# Minibinder design against Protein yippee-like

The binder covered a patch of Protein yippee-like (from Euteleostomi) made of several β-strands and their adjoining loops, where exposed valine and leucine side chains lay among charged ones. All structures and binding outcomes described here came from computation, and none was tested by experiment.

Target sequence: MCVAGVLLTAHLLPPRQALGSLCSPWAAPRVGPLPLAPAMVRISKPKTFQAYLDDCHRRYSCAHCRAHLANHDDLISKSFQGSQGRAYLFNSVVNVGCGPAEERVLLTGLHAVADIHCENCKTTLGWKYEQAFESSQKYKEGKYIIELNHMIKDNGWD

Starting binder sequence: GGEEEEEEIMELMKKNPKFFKRFRKKMRKRYKIKPDDYKFSKKQEKKFLKAFRKEFKKWKKRNQ

Co-folded model of the target and the binder:
């Protein structure tokens, strides 16, 4: 559970009809008969965002809402920069939504990038590299940039 | 509007990769950027694209 957090599931019979939101038997209100599994009384941790990196030894979280964003083990490089300061390149992130990809001019050439935001609080975080047009830059494809001003270190950092 | 102009400049960049690379080296010195990459704001990008077009026009004149 340290890598990409897995949402708790009500390991029940309830199918994920439209949304997969799991806190309510009525989230699947229309398909078929009454929920087959009565709620066994299981007290789970309250959730405030979709994915949790609970056992990560070094975690980055959203500076605004504290949603978990990335495991330090997925950090590729600290040597990036956006218009608001230093930025880190990650192999993968959680709780992040992407906007549409646009061609943008970066200092290393043309790229297709998508702005990314915290899925929990919608604050802007950085960008995702969708395509690099120069072969020397293709190692960034599919990777995520988060600007330091948008994250905090909140678990396992000493 | 402005988006079609920017797309035209980006096409020039694609068609002139050696010139574009030299231009970026000049701009890296101008912005004093040492990181592996730098992503501009939209306002900075517009200035970068216009500077590219201006330098490209000068370069073309010298090669005529």
């Amino acid at each position: 559970m340290c890598v990409a957090g897995v949402l708790l599931t009500a390991h029940l019979l309830p199918p994920r009809q439209a949304l997969g939101s799991l806190c309510s038997p009525w989230a699947a209100p229309r398909v078929g008969p009454l929920p087959l599994a009565p709620a066994m009384v299981r007290i789970s941790k309250p959730k405030t965002f979709q994915a949790y990196l609970d056992d990560c030894h070094r975690r980055y979280s959203c500076a605004h809402c504290r949603a978990h964003l990335a495991n330090h083990d997925d950090l590729i490089s600290k040597s990036f920069q956006g218009s608001q300061g230093r930025a880190y390149l990650f192999n993968s992130v959680v709780n992040v939504g992407c906007g549409p990809a646009e061609e943008r001019v970066l200092l290393t050439g043309l790229h297709a990038v998508a702005d990314i935001h915290c899925e929990n609080c919608k604050t802007t975080l950085g960008w995702k590299y969708e395509q690099a047009f120069e072969s020397s830059q293709k190692y960034k494809e599919g990777k995520y940039i988060i600007e330091l001003n948008h994250m905090i270190k909140d678990n396992g950092w000493d | 509007g402005g988006e079609e102009e920017e797309e035209e400049i980006m096409e020039l960049m694609k068609k002139n990769p050696k010139f574009f690379k030299r231009f970026r080296k000049k701009m890296r010195k101008r912005y004093k950027i040492k990181p592996d990459d730098y992503k501009f704001s939209k306002k900075q990008e517009k200035k970068f694209l216009k500077a590219f077009r201006k330098e490209f026009k000068k370069w073309k004149k010298r090669n005529q």

The 64-residue binder had three helices, with a short strand between the second and third. That strand ran alongside target Q81, while the helices gathered around target V105 to L110. Each candidate was made from the best design so far, called the template, and compared with it. All mutations were in the binder.

Candidate 1. M13R replaced a methionine in the first helix that rested on target V105 and L110. The predicted effect was strongly negative, and no reliable pose emerged. A charged group was probably a poor fit against these two nonpolar side chains.

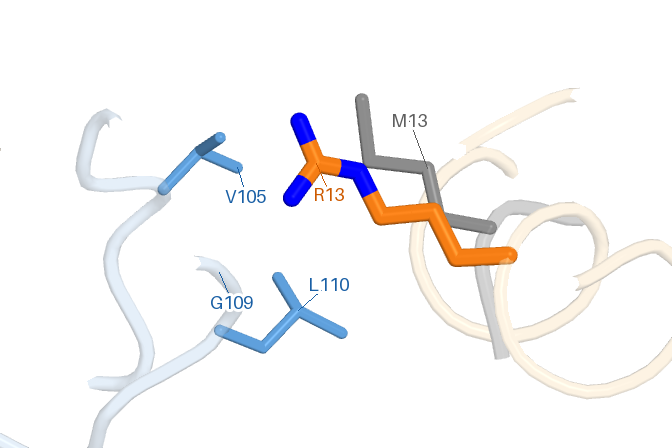
M13R overlaid on the template's pose near target V105, G109 and L110, with the old side chain in gray, the new one in orange and target residues in blue. Each close-up shows one of several predicted models, with close polar atoms joined by dashes; the text counts only contacts that most of the models share.

Candidate 2. R24I changed an arginine in the second helix that hydrogen-bonded to the backbone of target L107, lay against T108 and G109, and formed a salt bridge with E134. The candidate ranked lower. Isoleucine touched only L107, and binder M13 lost contact with target L110. The branched side chain may have sat awkwardly against this loop while replacing none of the polar contacts.

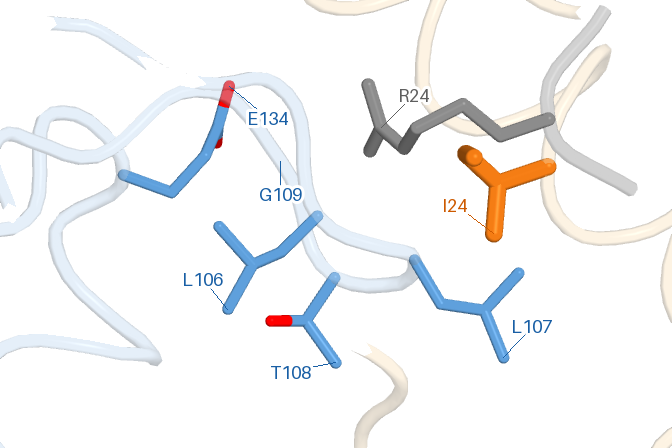
R24I beside target L107, T108, G109 and E134.

Candidate 3. R24Y put tyrosine in place of the same arginine, which bridged the target's L107 loop and E134. This was a large predicted loss, leaving the binder without a dependable placement. A rigid ring may have been too bulky so near the loop.

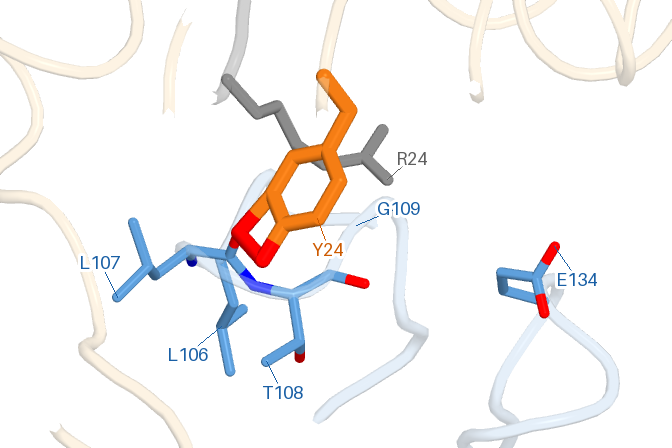
R24Y with target L106 to G109 and E134.

Candidate 4. K14R/D36P/K39R altered three sites. Binder K14 paired with target E103 and touched L110 and F133, and D36 hydrogen-bonded to S77 and S79. K39 made a backbone bond to Q81 and lay on L106 and W127, close to the like-charged R104. Together the mutations were predicted to be harmless, and the template stayed. R14 kept the lysine's contacts, while P36 lost the hydrogen bonds but still touched S79 and F80. R39 gave up L106 and added a salt bridge to target D115 and a backbone bond to S83. Gains and losses may have cancelled.

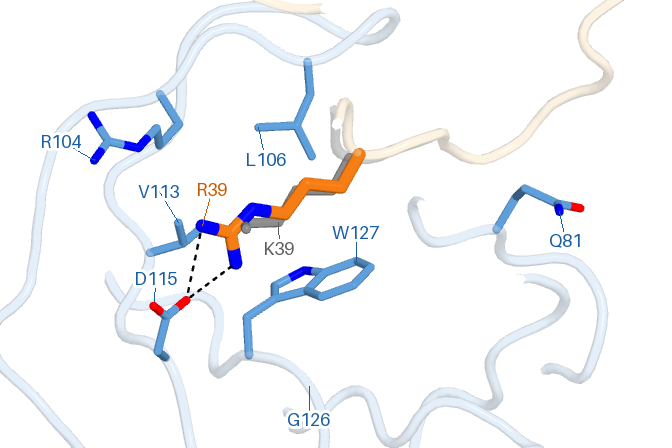
K39R among target Q81, R104, L106, D115 and W127.

Candidate 5. K39D reversed the charge of the strand lysine that lay across target L106 and W127. Predicted affinity was far lower, and the complex could not be modelled with confidence. Although target R104 was nearby, aspartate was probably too short and polar to cover those side chains, and it may have been repelled by target D115.

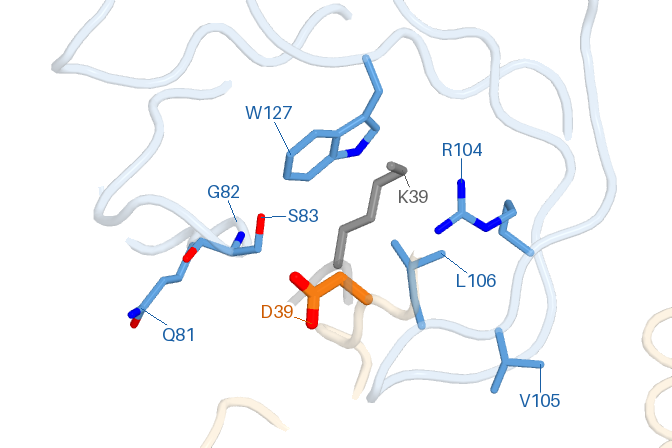
K39D superimposed on the template's pose near target Q81, R104, L106 and W127.

Candidate 6. R24K/D36L/E45Y replaced the binder's arginine at the target's L107 loop, its aspartate bonded to S77 and S79, and a third-helix glutamate that formed a salt bridge with R104. The set was predicted to be very harmful and gave no trustworthy pose. Several polar contacts were disturbed at once, so no single mutation could be blamed.

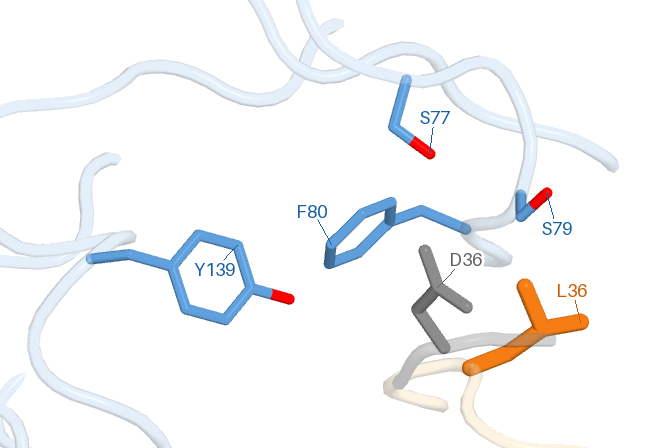
D36L next to target S77, S79, F80 and Y139.

Candidate 7. F20M exchanged a second-helix phenylalanine that sat on target V105 and G109. The result was a predicted loss. Methionine reached only G109, and although binder L49 gained contact with V105, M13 came off L110 and R24 off G109. The broad ring probably filled this shallow site better than a flexible chain did.

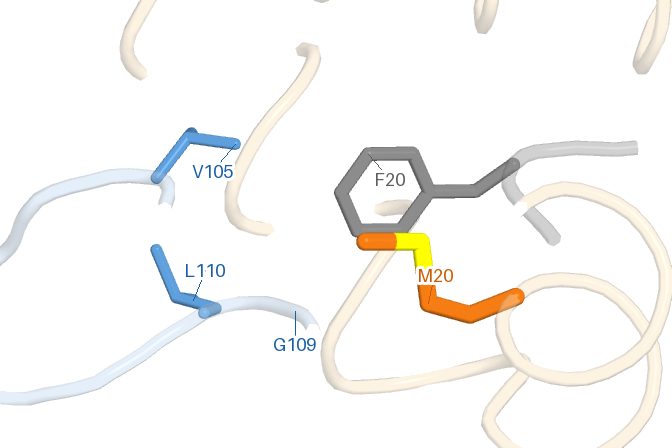
F20M facing target V105, G109 and L110.

Candidate 8. R24Y/R28W/D36G changed both binder arginines that contacted target L107, along with the aspartate beside S77 and S79. It ranked far lower, with no credible binding arrangement. R24Y had done as badly alone and could have accounted for this, so little was learned about the other mutations.

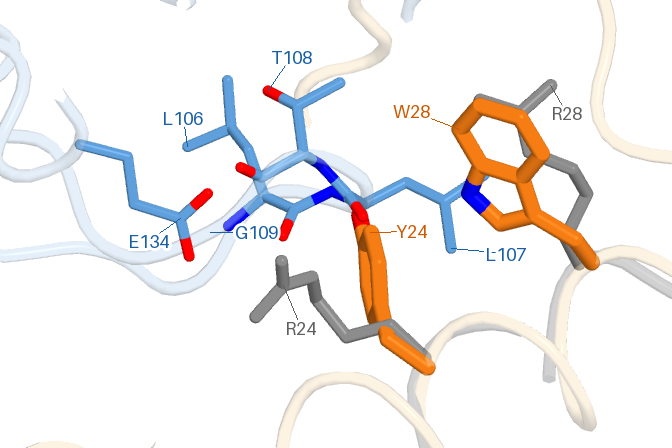
R24Y/R28W placed on the template's pose by target L106 to G109 and E134.

Candidate 9. K39H returned to the lysine lying on target L106 and W127. The mutation was predicted to be harmful. Histidine kept those contacts and added hydrogen bonds to W127 and Y129, but binder D37 lost its bonds to the backbone of L107 and T108, and M10 left V105. Fitting the ring may have shifted the strand, or the site may have preferred a long, positive side chain.

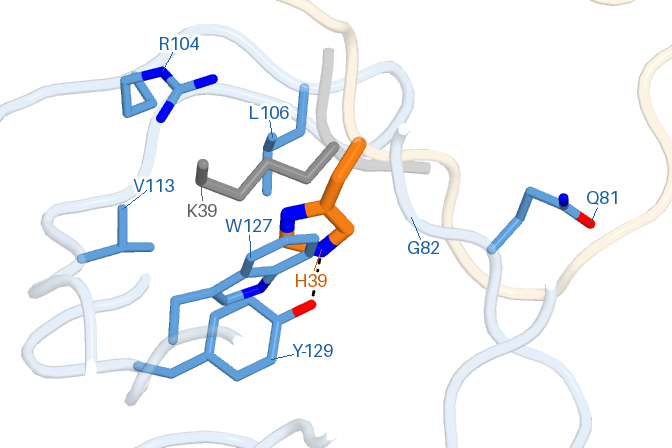
K39H among target Q81, L106, W127 and Y129.

Candidate 10. K14R/K42R replaced the lysine paired with target E103 and a third-helix lysine that formed a salt bridge with E102 while lying against R104. Predicted affinity was higher, and this became the template. R14 held on to E103 and L110 but not F133, and R42 made no lasting contact. The contacts did not explain the gain, and neither mutation was tried alone.

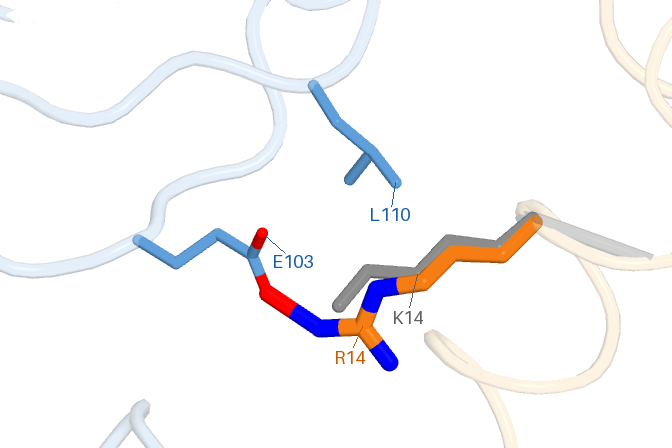
K14R near target E103 and L110, with the earlier binder laid onto the new pose.

Candidate 11. D37F/Y38L/R42Q changed two strand residues and the arginine then free of the target. Binder D37 hydrogen-bonded to target Q81, L107, T108 and Y129 and formed a salt bridge with K140, while Y38 lay against Q81 and L107. The predicted effect was severely negative, and the pose became uncertain. Phenylalanine could not reproduce the aspartate's side-chain bonds, making it the likeliest cause, though it was not isolated.

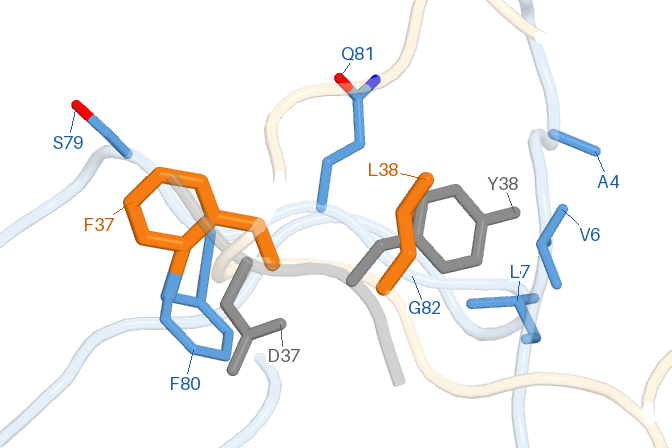
D37F/Y38L near target S79, F80, Q81 and G82.

Candidate 12. Q44E altered a third-helix glutamine with no persistent target contact. It was predicted to be helpful and was carried forward. E44 also stayed clear of the target, but binder M10 now touched L110 and R42 touched R104. The effect was presumably indirect, perhaps because a negative charge steadied this lysine-rich helix.

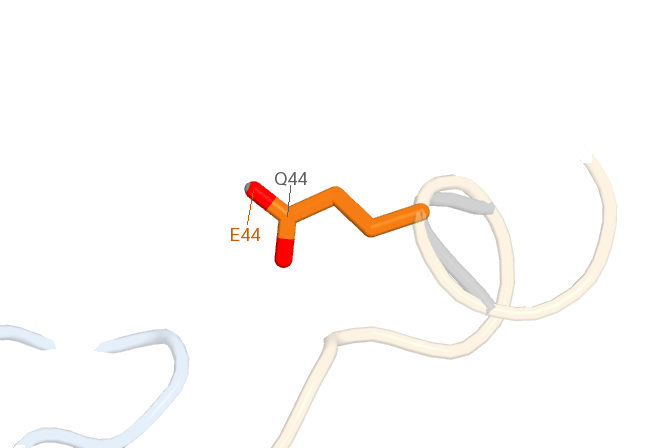
Q44E, with no target residue close enough to be drawn.

Candidate 13. P35A replaced a proline, in the loop before the binder's strand, that touched target F80 and Q81. The candidate ranked higher and took over as the template. Alanine kept both contacts, and binder K39 gained a backbone bond to target S83. A less constrained loop may have let the strand pair more fully.

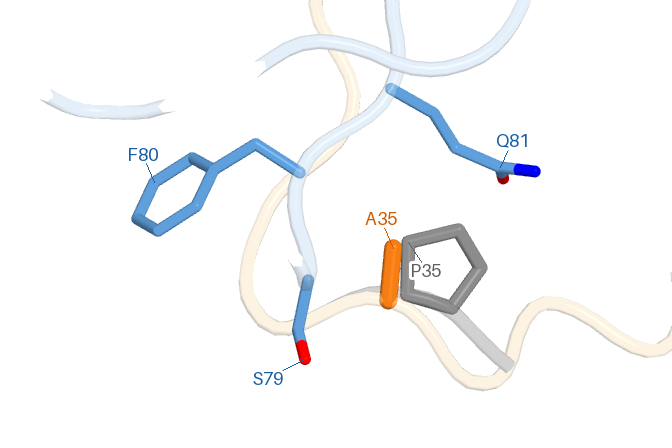
P35A beside target S79, F80 and Q81.

Candidate 14. R28A shortened a second-helix arginine that leaned on target L107. Predicted affinity was essentially unchanged, and the mutation was not kept. Alanine still touched L107, and binder R24 now rested on it too, suggesting that the long charged side chain at 28 had contributed little.

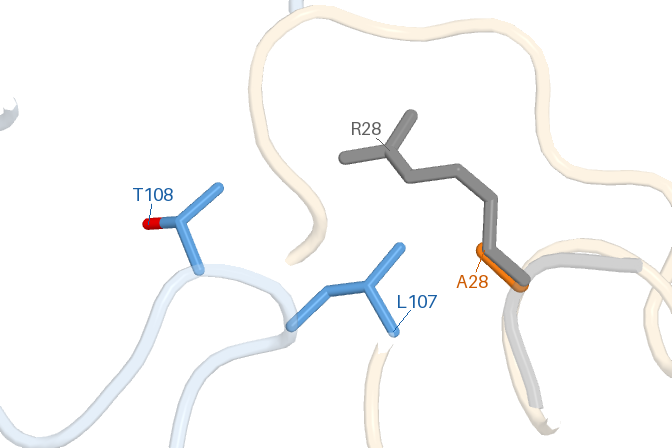
R28A next to target L107 and T108.

Candidate 15. R24A/R28A/L49M removed both arginines at the target's L107 loop, including the one paired with E134, and replaced a third-helix leucine that only grazed V105. The combination was a predicted gain and became the template. Both alanines and binder F20 touched L107, M49 settled on V105, and binder K21 took over the salt bridge to E134. R24 was therefore replaceable, and alanine may have allowed a close fit that isoleucine and tyrosine had not. R28A alone had been neutral, but the shares of R24A and L49M could not be separated.

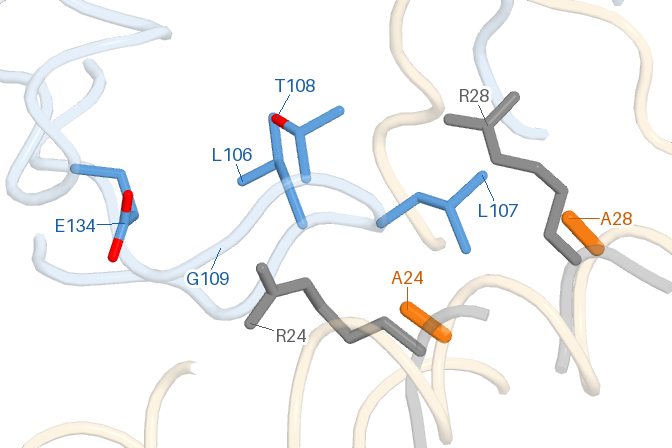
R24A/R28A against target L106 to G109 and E134.

Candidate 16. K39P replaced the lysine whose backbone now bonded to target Q81 and S83 and whose side chain covered L106 and W127. It ranked much lower. Proline touched Q81, G82 and W127 but lost L106 and both backbone bonds, and binder D37 lost its own backbone bond to Q81. With no amide hydrogen and a restricted backbone, proline probably broke the strand pairing.

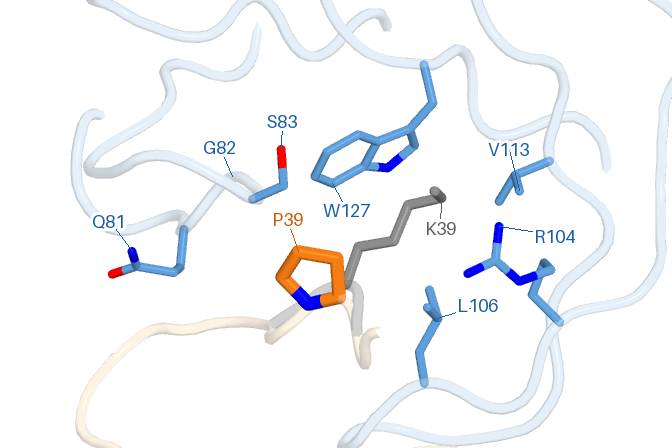
K39P near target Q81, G82, S83, L106 and W127.

Candidate 17. R14V/F20L/M49Y changed the arginine on target E103 and L110, the phenylalanine on V105, L107 and G109, and the methionine on V105. The predicted loss was large. V14 lost the salt bridge and hardly reached L110, and L20 only brushed G109. Y49 stayed on V105, but binder E45 lost a hydrogen bond to that residue's backbone. Reduced coverage at 14 and 20 was a plausible cause, though the effects could not be told apart.

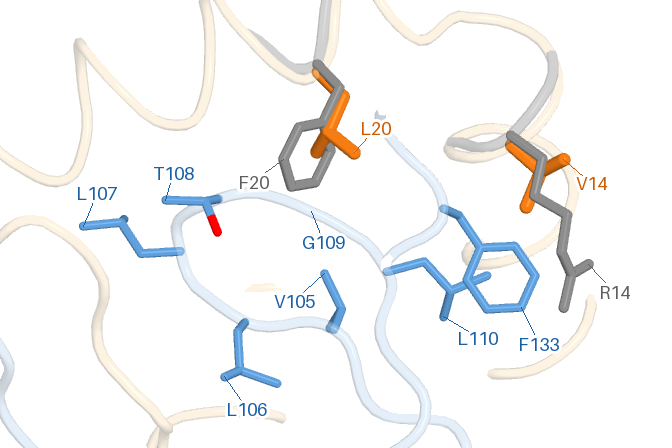
R14V/F20L by target V105, L107, G109, L110 and F133.

The best design was candidate 15, which carried K14R/R24A/R28A/P35A/K42R/Q44E/L49M. It ranked far higher than the starting binder, and its interface was predicted with confidence.

Final binder sequence: GGEEEEEEIMELMRKNPKFFKRFAKKMAKRYKIKADDYKFSRKEEKKFMKAFRKEFKKWKKRNQ

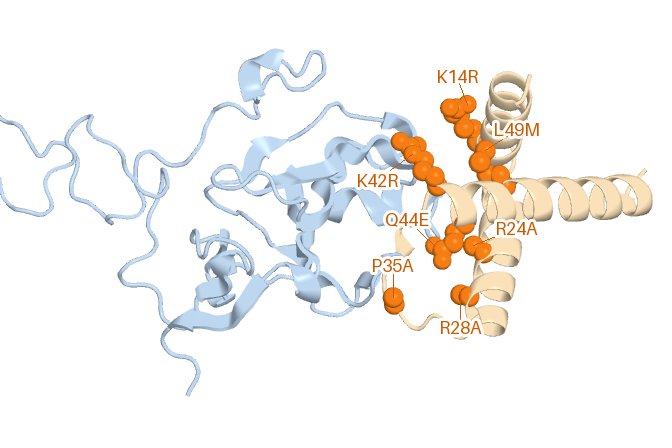
The final complex, with the target in pale blue, the binder in pale orange and the side chains that differ from the start as orange spheres.

Overall, the predictions favored a binder strand paired with target Q81 and S83. On that strand, D37 bonded to target T108, Y129 and K140, and position 39 did best with a long, positive side chain over W127. They also favored nonpolar cover for target V105, L107 and L110, supplied by binder M10, M13, F20, F40, F48 and M49. Around this core, the best design matched target E103, E134, E102 and R104 with binder R14, K21, R42 and E45, respectively. Alanine suited 35 and, in combination, 24 and 28, while glutamate helped at 44, away from the target. The predictions argued against arginine at 13, isoleucine or tyrosine at 24, loss of the ring at 20, and aspartate, histidine or proline at 39. Replacing D37 also looked risky, although that was tried only alongside other mutations.